Side-chain choices for a nanobody against a putative Vibrio quinol monooxygenase

This site on a putative quinol monooxygenase from Vibrio poses a problem of mixed chemistry. Glutamates and a glutamine sit among hydrophobic side chains on a helical surface, with a stretch of strand alongside. A binder has to cover the greasy parts without stranding the polar groups, which pay for any water they lose.

Target sequence: MYAVIVNFDIVPDEFDAFLPQMKANANASLQEPQCEQFDVCWNEGENTVFLYELYHSEEAFQFHLETAHFKHFNETTHHMISGKRITCFSQVHQNTRSDNS

Starting nanobody: DVQLVESGGGVVQPGGSLRLSCVASGYPLSSFSMGWYRQAPGKEREKVAHILFSGKINYADSAKGRFTISRDESKNTVYLQMNSLRPEDTAAYYCRAILLPDLNPYWGQGTLVTVSS

Folding the sequences together gives this model.
């Protein structure tokens, strides 16, 4: 497993346009065979977005970066982002509740 | 600013060798995932070799055993050593990088490789 943490700072006037684009990219990314999880997190009234992305491998993350949905997201949102910080983890102890939790 | 400048292309006989170079500017190589693509006339651009952010290396099947990708951090340069060249390796070769902070793709201008007798 390969985890990717992303923190976005969003231009305030762009947040309402950014969030639907991010959700669309997250939904498309979960359809990638090697993408295990893609969560989008934010707080109301803040211009920040947090991503938790989980891939089967670093190669799966590289595949993600070459997809049409990621390229589209990147092209349409680059001007909306005032800050971006990315941290990657090559070791993951994955712990998930059962489906009935 | 990120710029990628390729060099080392040329004309070579079948079975020959060439070394391509790609000099990156603006960021250290550790900030990039970098690789080589090629495009033959009338064909789509295809991946040849790639160094991932971790330094892990992947090759296309057509390149395995013949081509070697490497990097020199002190020169901010990625190389493609191409051995046992065949006429079907004739293409424009492009350096491609993805910069970790913004995840934007960057391309060089290309360098032409011609394999002919």
């Amino acid at each position: 497993m390969y985890a990717v943490i992303v923190n976005f700072d969003i231009v305030p006037d762009e947040f309402d346009a950014f969030l639907p684009q991010m959700k669309a990219n997250a939904n498309a990314s979960l359809q990638e065979p090697q993408c295990e999880q893609f969560d989008v997190c934010w707080n109301e009234g803040e211009n920040t977005v947090f991503l938790y992305e989980l891939y089967h491998s670093e190669e799966a993350f590289q595949f993600h970066l070459e997809t049409a949905h990621f390229k589209h997201f990147n092209e349409t949102t680059h001007h909306m982002i005032s800050g971006k910080r990315i941290t990657c983890f090559s070791q993951v102890h994955q712990n998930t509740r059962s489906d009935n939790s | 600013d990120v710029q990628l400048v390729e060099s080392g292309g040329g004309v070579v006989q079948p079975g020959g060798s060439l070394r391509l170079s790609c000099v990156a500017s603006g960021y250290p190589l550790s900030s990039f995932s970098m690789g080589w693509y090629r495009q033959a006339p009338g064909k789509e651009r295809e991946k040849v070799a790639h160094i991932l952010f971790s330094g892990k290396i992947n090759y296309a099947d057509s390149a395995k055993g013949r081509f070697t990708i490497s990097r020199d951090e002190s020169k901010n340069t990625v190389y493609l050593q191409m051995n046992s060249l065949r006429p079907e390796d004739t293409a424009a070769y492009y350096c491609r990088a993805i910069l970790l902070p913004d995840l934007n793709p960057y391309w060089g201008q290309g360098t032409l490789v011609t394999v002919s007798s």

The structures here are computed, and every verdict rests on prediction rather than measured affinity. Numbering runs sequentially along each chain, with no antibody scheme applied. Substitutions are always in the nanobody, and each mutant is built on and compared with the working design, meaning the best so far.

1. L52K changes a CDR2 leucine that rests against target E58, E59 and Q62. The variant is predicted to be less able to bind, and it has no reliable docked structure. Lysine looks attractive beside two glutamates, but the leucine's shape may matter more here than an added charge.

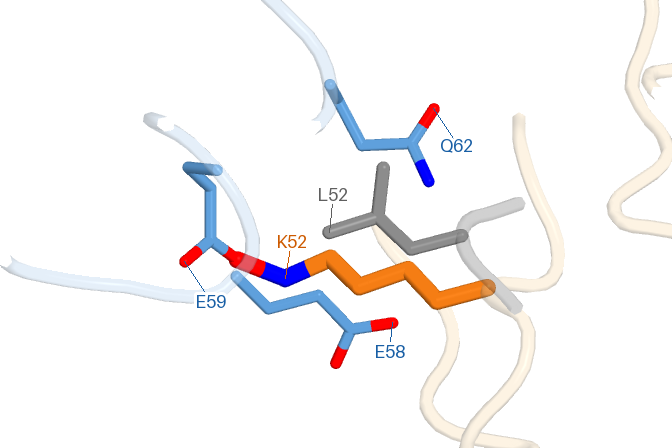
L52K beside target E58, E59 and Q62, with the old side chain in gray, the new one in orange and target residues in blue. Throughout, dashed lines are the polar contacts of just the one model drawn; a bond that most other predictions lack is treated as absent in the text.

2. P101V, D102L and L103V alter CDR3. P101 grazes target K84 and I86, D102 makes a backbone hydrogen bond to target K84, and L103 lies against target L65, F70 and I86. Predicted binding trails the working design, and the pose is uncertain. Valine may be too short for the patch L103 covers, though any of the three could be responsible.

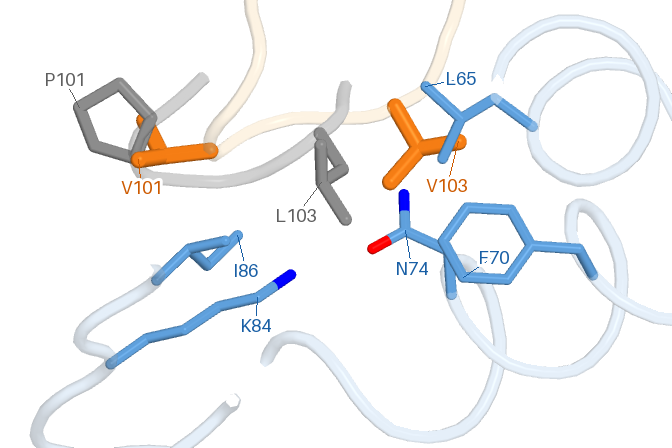
L103V and P101V with target L65, F70, N74, K84 and I86.

3. L52I, S54N and D102Y come together. Besides the leucine on target E58, E59 and Q62 and the backbone link to target K84, they involve S54, which hydrogen-bonds to target E58 through both backbone and side chain. With these introduced, binding is expected to weaken. No dependable pose emerges, but asparagine may place its donor too far out to mimic serine.

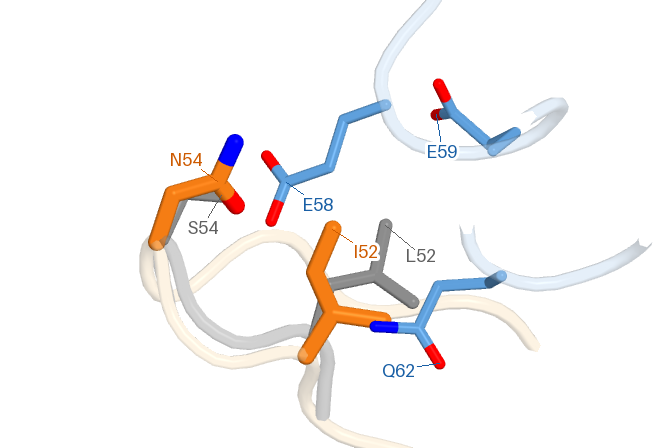
L52I and S54N laid onto the earlier design's pose, near target E58, E59 and Q62.

4. S33A, H50G and L52A trim three residues around target Q62: S33 hydrogen-bonds to it, while H50 and L52 press against it. This mutant is predicted to be a poorer binder, with no settled placement. Removing a hydroxyl, a ring and most of a leucine plausibly leaves the glutamine with little support.

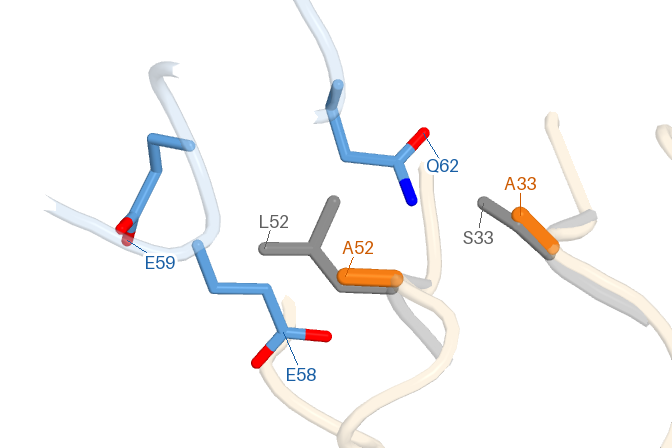
L52A and S33A overlaid on the earlier pose, with target E58, E59 and Q62.

5. I98F replaces a CDR3 isoleucine that touches target L65. Computed binding surpasses the working design, so F98 is carried forward. The ring spans target Q62, L65 and E66, and binder P101 now settles against target I86. A broad, flat side chain probably covers more of the helix, including the methylenes of its polar residues.

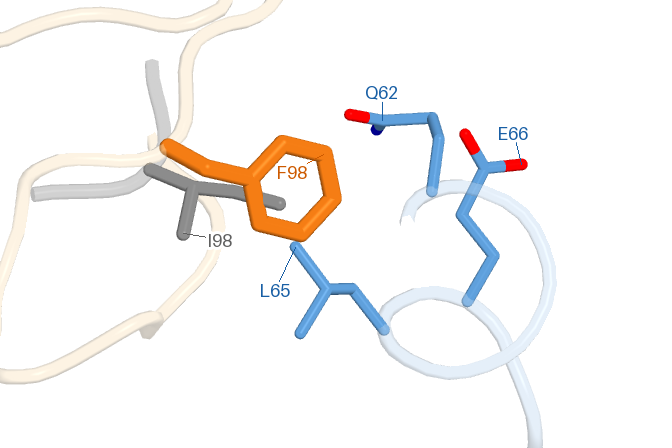
I98F with target Q62, L65 and E66.

6. F53L and L103I affect two loops. F53 makes a backbone hydrogen bond to target E58, and L103 covers target L65, F70 and I86. With both changed, binding is predicted to weaken greatly, and no trustworthy pose remains. Both replacements are still hydrophobic, which suggests that shape matters at one or both positions.

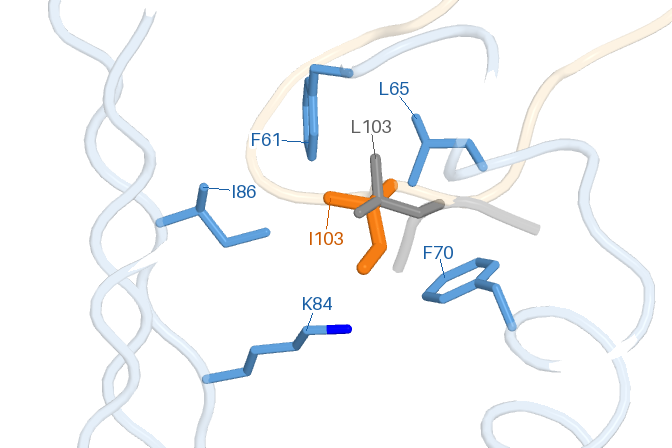
L103I among target F61, L65, F70, K84 and I86.

7. L52H, F98N and L103V replace the hydrophobic residues lying on target E58, E59 and Q62, on Q62, L65 and E66, and on L65, F70 and I86, respectively. The mutant is predicted to be far less able to bind. Its docking is unresolved, but making two of these contacts polar and shortening the third likely sacrifices much of the packing.

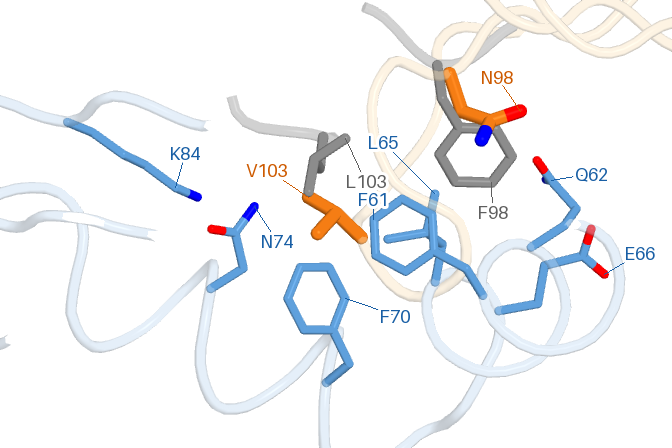
L103V and F98N placed on the earlier pose, with target F61, Q62, L65, E66 and F70.

8. L100F enlarges a CDR3 residue that only brushes target I86. Modelled binding falls behind the working design. The phenylalanine does lie against target I86 and C88, so the contacts do not explain the loss. Accommodating the ring may cost the loop more than it gains.

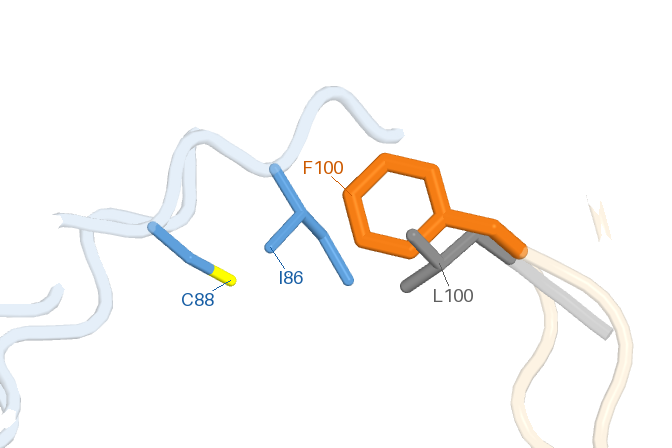
L100F beside target I86 and C88.

9. S54V, N58R and R96T alter three polar residues. In the working design, S54 hydrogen-bonds to target E58, binder N58 leans on target E59, and R96, initially salt-bridged to target E66, now scarcely reaches it. Binding is expected to drop sharply, and the pose is unreliable. Valine has no hydroxyl to offer the glutamate, a plausible cost that cannot be separated from the other two changes.

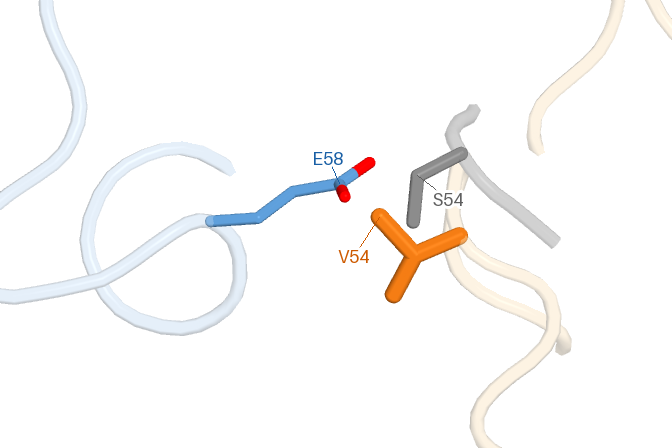
S54V next to target E58.

10. L52N and F53L change CDR2 neighbors, the first resting on target E58, E59 and Q62 and the second bonded to E58 through the backbone. This variant is predicted to be a much poorer binder, without a convincing pose. Asparagine is near leucine in size but polar, and may be a poor cover for the hydrocarbon stems of those target side chains. F53L could also contribute.

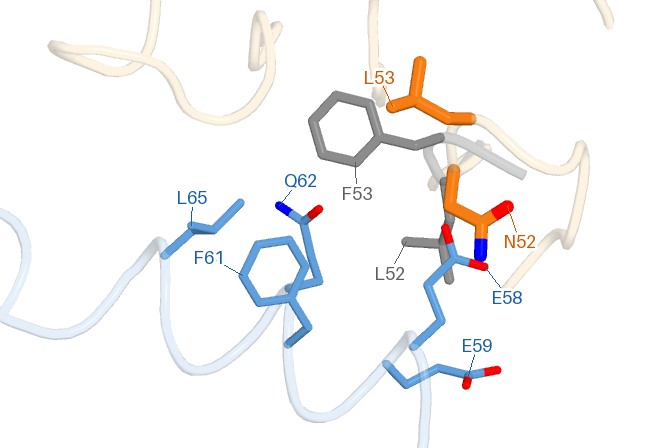
L52N and F53L superimposed on the earlier pose, with target E58, E59, F61, Q62 and L65.

11. S33R, L52F and R96L replace the serine bonded to target Q62, the leucine on target E58, E59 and Q62, and the arginine just touching target E66. Computed binding lags far behind the working design. No firm pose is available, though two larger side chains could crowd the glutamine.

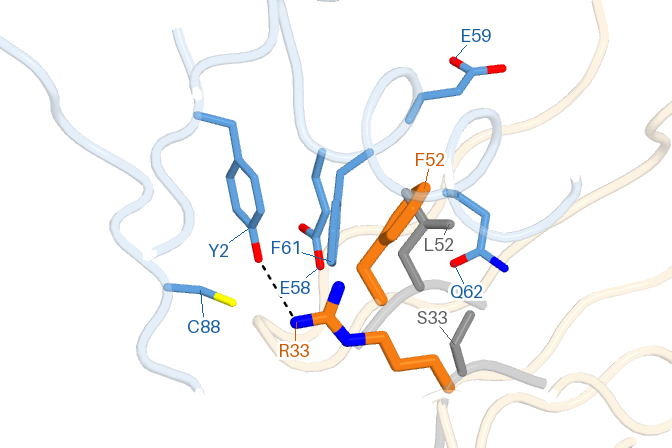
S33R and L52F near target E58, E59, F61 and Q62.

12. F98K and L103Q change the two CDR3 residues that share target L65, with F98 also covering target Q62 and E66, and L103 covering target F70 and I86. Introducing them is predicted to weaken binding severely and leaves the docking uncertain. Lysine might reach target E66, but putting polar groups over the hydrophobic patch probably costs more than that could repay.

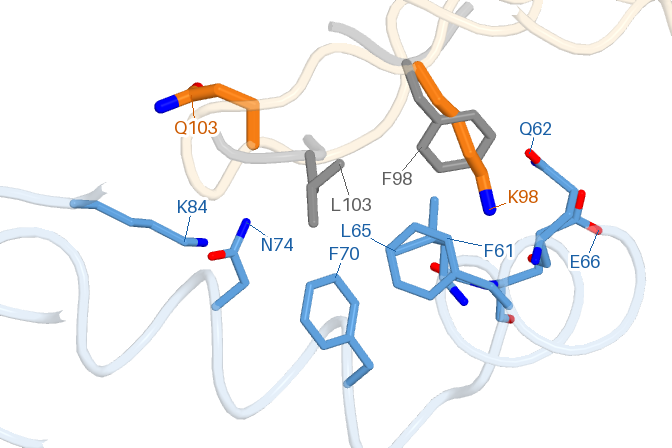
L103Q and F98K laid onto the earlier pose, with target Q62, L65, E66 and F70.

13. L100W puts tryptophan where leucine skims target I86. The mutant is predicted to bind less well. The indole contacts target I86 and C88, while binder H50 gains a hydrogen bond to target Q62 and binder F53 loses its backbone bond to target E58. As with phenylalanine, extra contact here brings no predicted benefit, perhaps because bulk shifts how the nanobody sits.

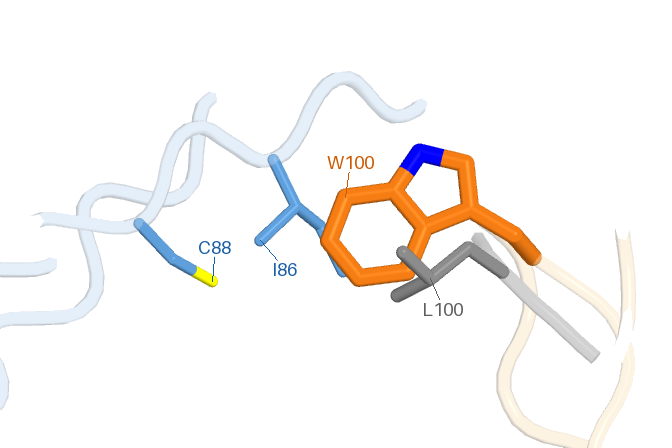
L100W with target I86 and C88.

14. N58D and D102K both change the charge. Binder N58 rests on target E59, and D102's backbone bond goes to target N74 in this working design. Predicted binding comes in below the working design. Binder D58 still touches target E59, and K102 makes a backbone bond to target K84. Each now sits near a like charge, so repulsion at either could be the cause.

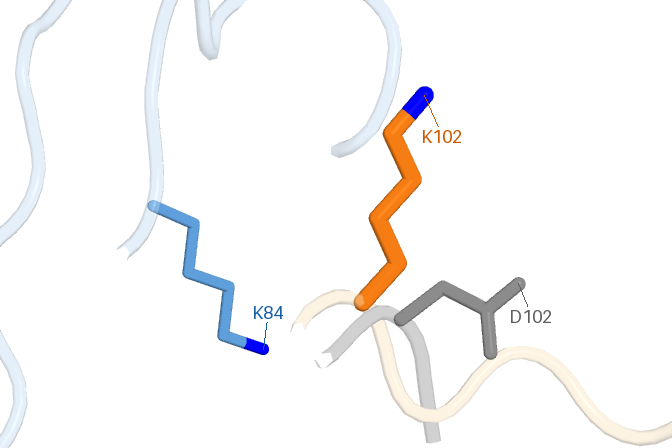
D102K beside target K84.

15. N58H, P101E and N104M replace an asparagine against target E59, a proline that touches target I86 and makes a backbone bond to target K84, and an asparagine hydrogen-bonded to target N74. With these in place, binding is expected to improve, and all three are kept. H58 both touches and hydrogen-bonds to target E59, E101 barely reaches the strand, and M104 lies against target N74. Binder K56 gains contact with target E58, D102 bonds to target K84 through the backbone, and L103 reaches target F61, while F98 loses target Q62. The histidine bond and broader L103 contact may help, but no single substitution can be credited.

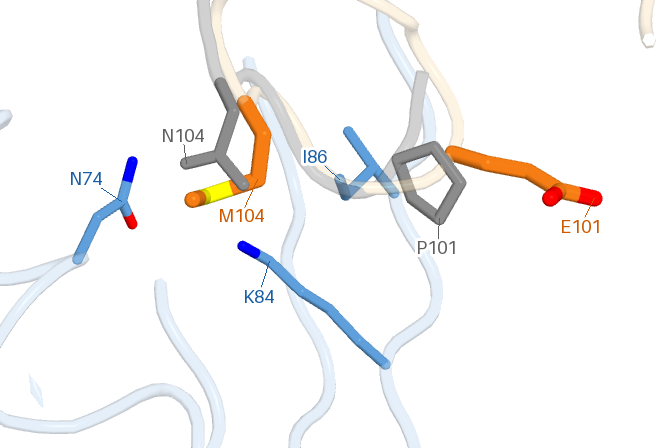
P101E and N104M with target N74, K84 and I86.

16. L29V in CDR1 and I57T in CDR2 change residues with no persistent target contact. The variant is predicted to be better able to bind and becomes the working design. Neither new residue makes steady contact, and binder Y37 loses its hydrogen bond to target E66. The contacts do not account for the gain, which might come from how the loops are supported.

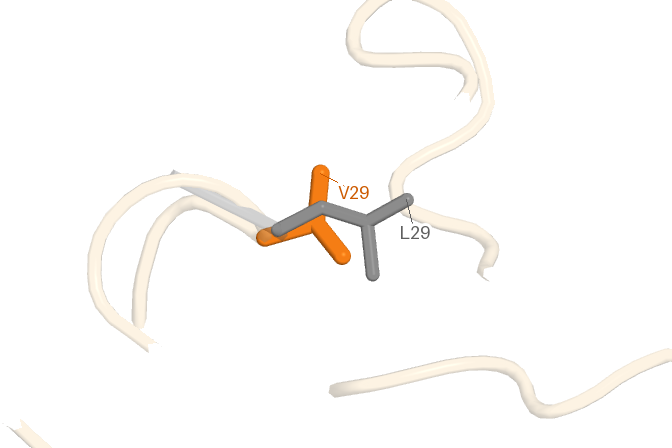
L29V, with no target residue close enough to be drawn.

17. L100F and D102T alter a leucine that grazes target I86 and C88 and the aspartate with a backbone bond to target K84. Modelled binding trails the working design. F100 sits against target I86 and C88, and T102 keeps the backbone bond. This fits the earlier results for rings at position 100, although losing a negative charge near the lysine may also matter.

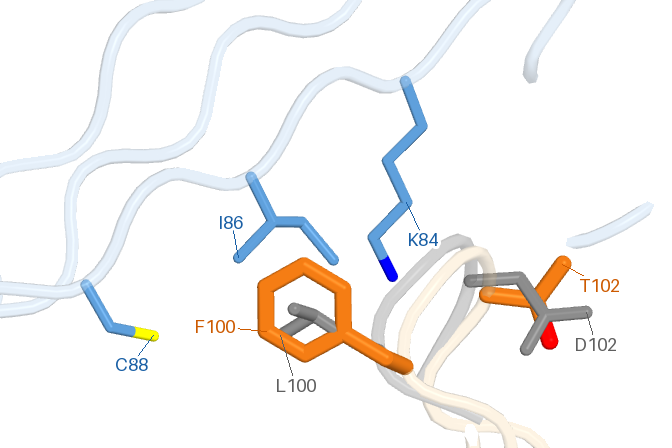
L100F and D102T with target K84, I86 and C88.

18. L52I, E101D and D102N are conservative changes to residues that, respectively, rest on target E58, E59 and Q62, brush target K84 and I86, and make a backbone bond to K84. With them, binding is predicted to weaken greatly. All those contacts persist, and binder F53 even gains target L65, so contacts alone give no explanation. Isoleucine's different branching or the lost charge at 102 could be involved.

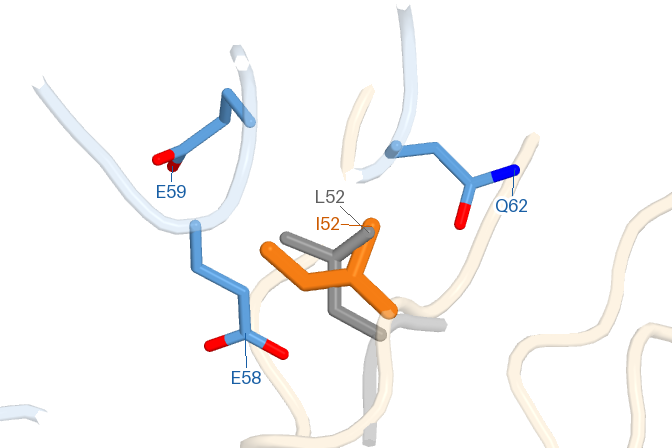
L52I against target E58, E59 and Q62.

The best design overall is mutant 16, carrying L29V, I57T, N58H, I98F, P101E and N104M. It is predicted to bind far better than the starting nanobody, and its interface is modelled with confidence.

Final sequence: DVQLVESGGGVVQPGGSLRLSCVASGYPVSSFSMGWYRQAPGKEREKVAHILFSGKTHYADSAKGRFTISRDESKNTVYLQMNSLRPEDTAAYYCRAFLLEDLMPYWGQGTLVTVSS

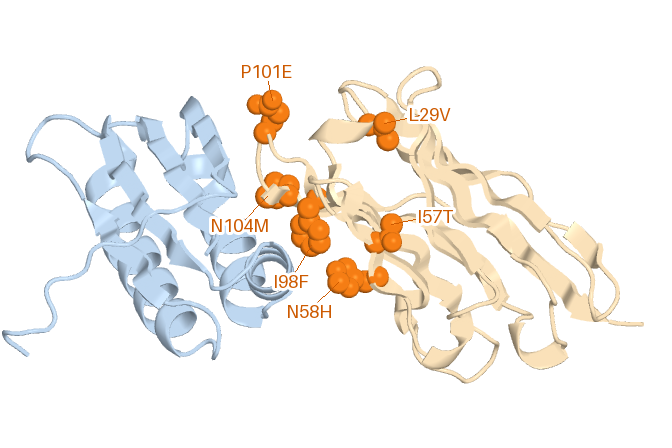
The final complex, with the target in pale blue, the binder in pale orange and side chains that differ from the start as orange spheres.

For this target, the predictions favor hydrophobic side chains of particular shapes, edged with polar partners. Binder position 98 prefers phenylalanine to isoleucine over target L65 and E66. Leucine at 103 covers target F61, L65, F70 and I86, and leucine at 52 lies across target E58, E59 and Q62. Every mutant replacing either leucine is predicted to bind less well, though only L52K isolates the effect.

Around that core, the favored design pairs binder S33 and H50 with target Q62, the F53 backbone and S54 with target E58, K56 and H58 with target E59, and K47 with target E66. Binder D102 holds a backbone bond to target K84, and M104 rests on target N74. The predictions argue against aromatic rings at binder 100 and lysine at 52. With less certainty, because the substitutions come in groups, they also disfavor polar residues at 98 or 103, crowding or stripping the surroundings of target Q62, and placing like charges beside target E59 or K84.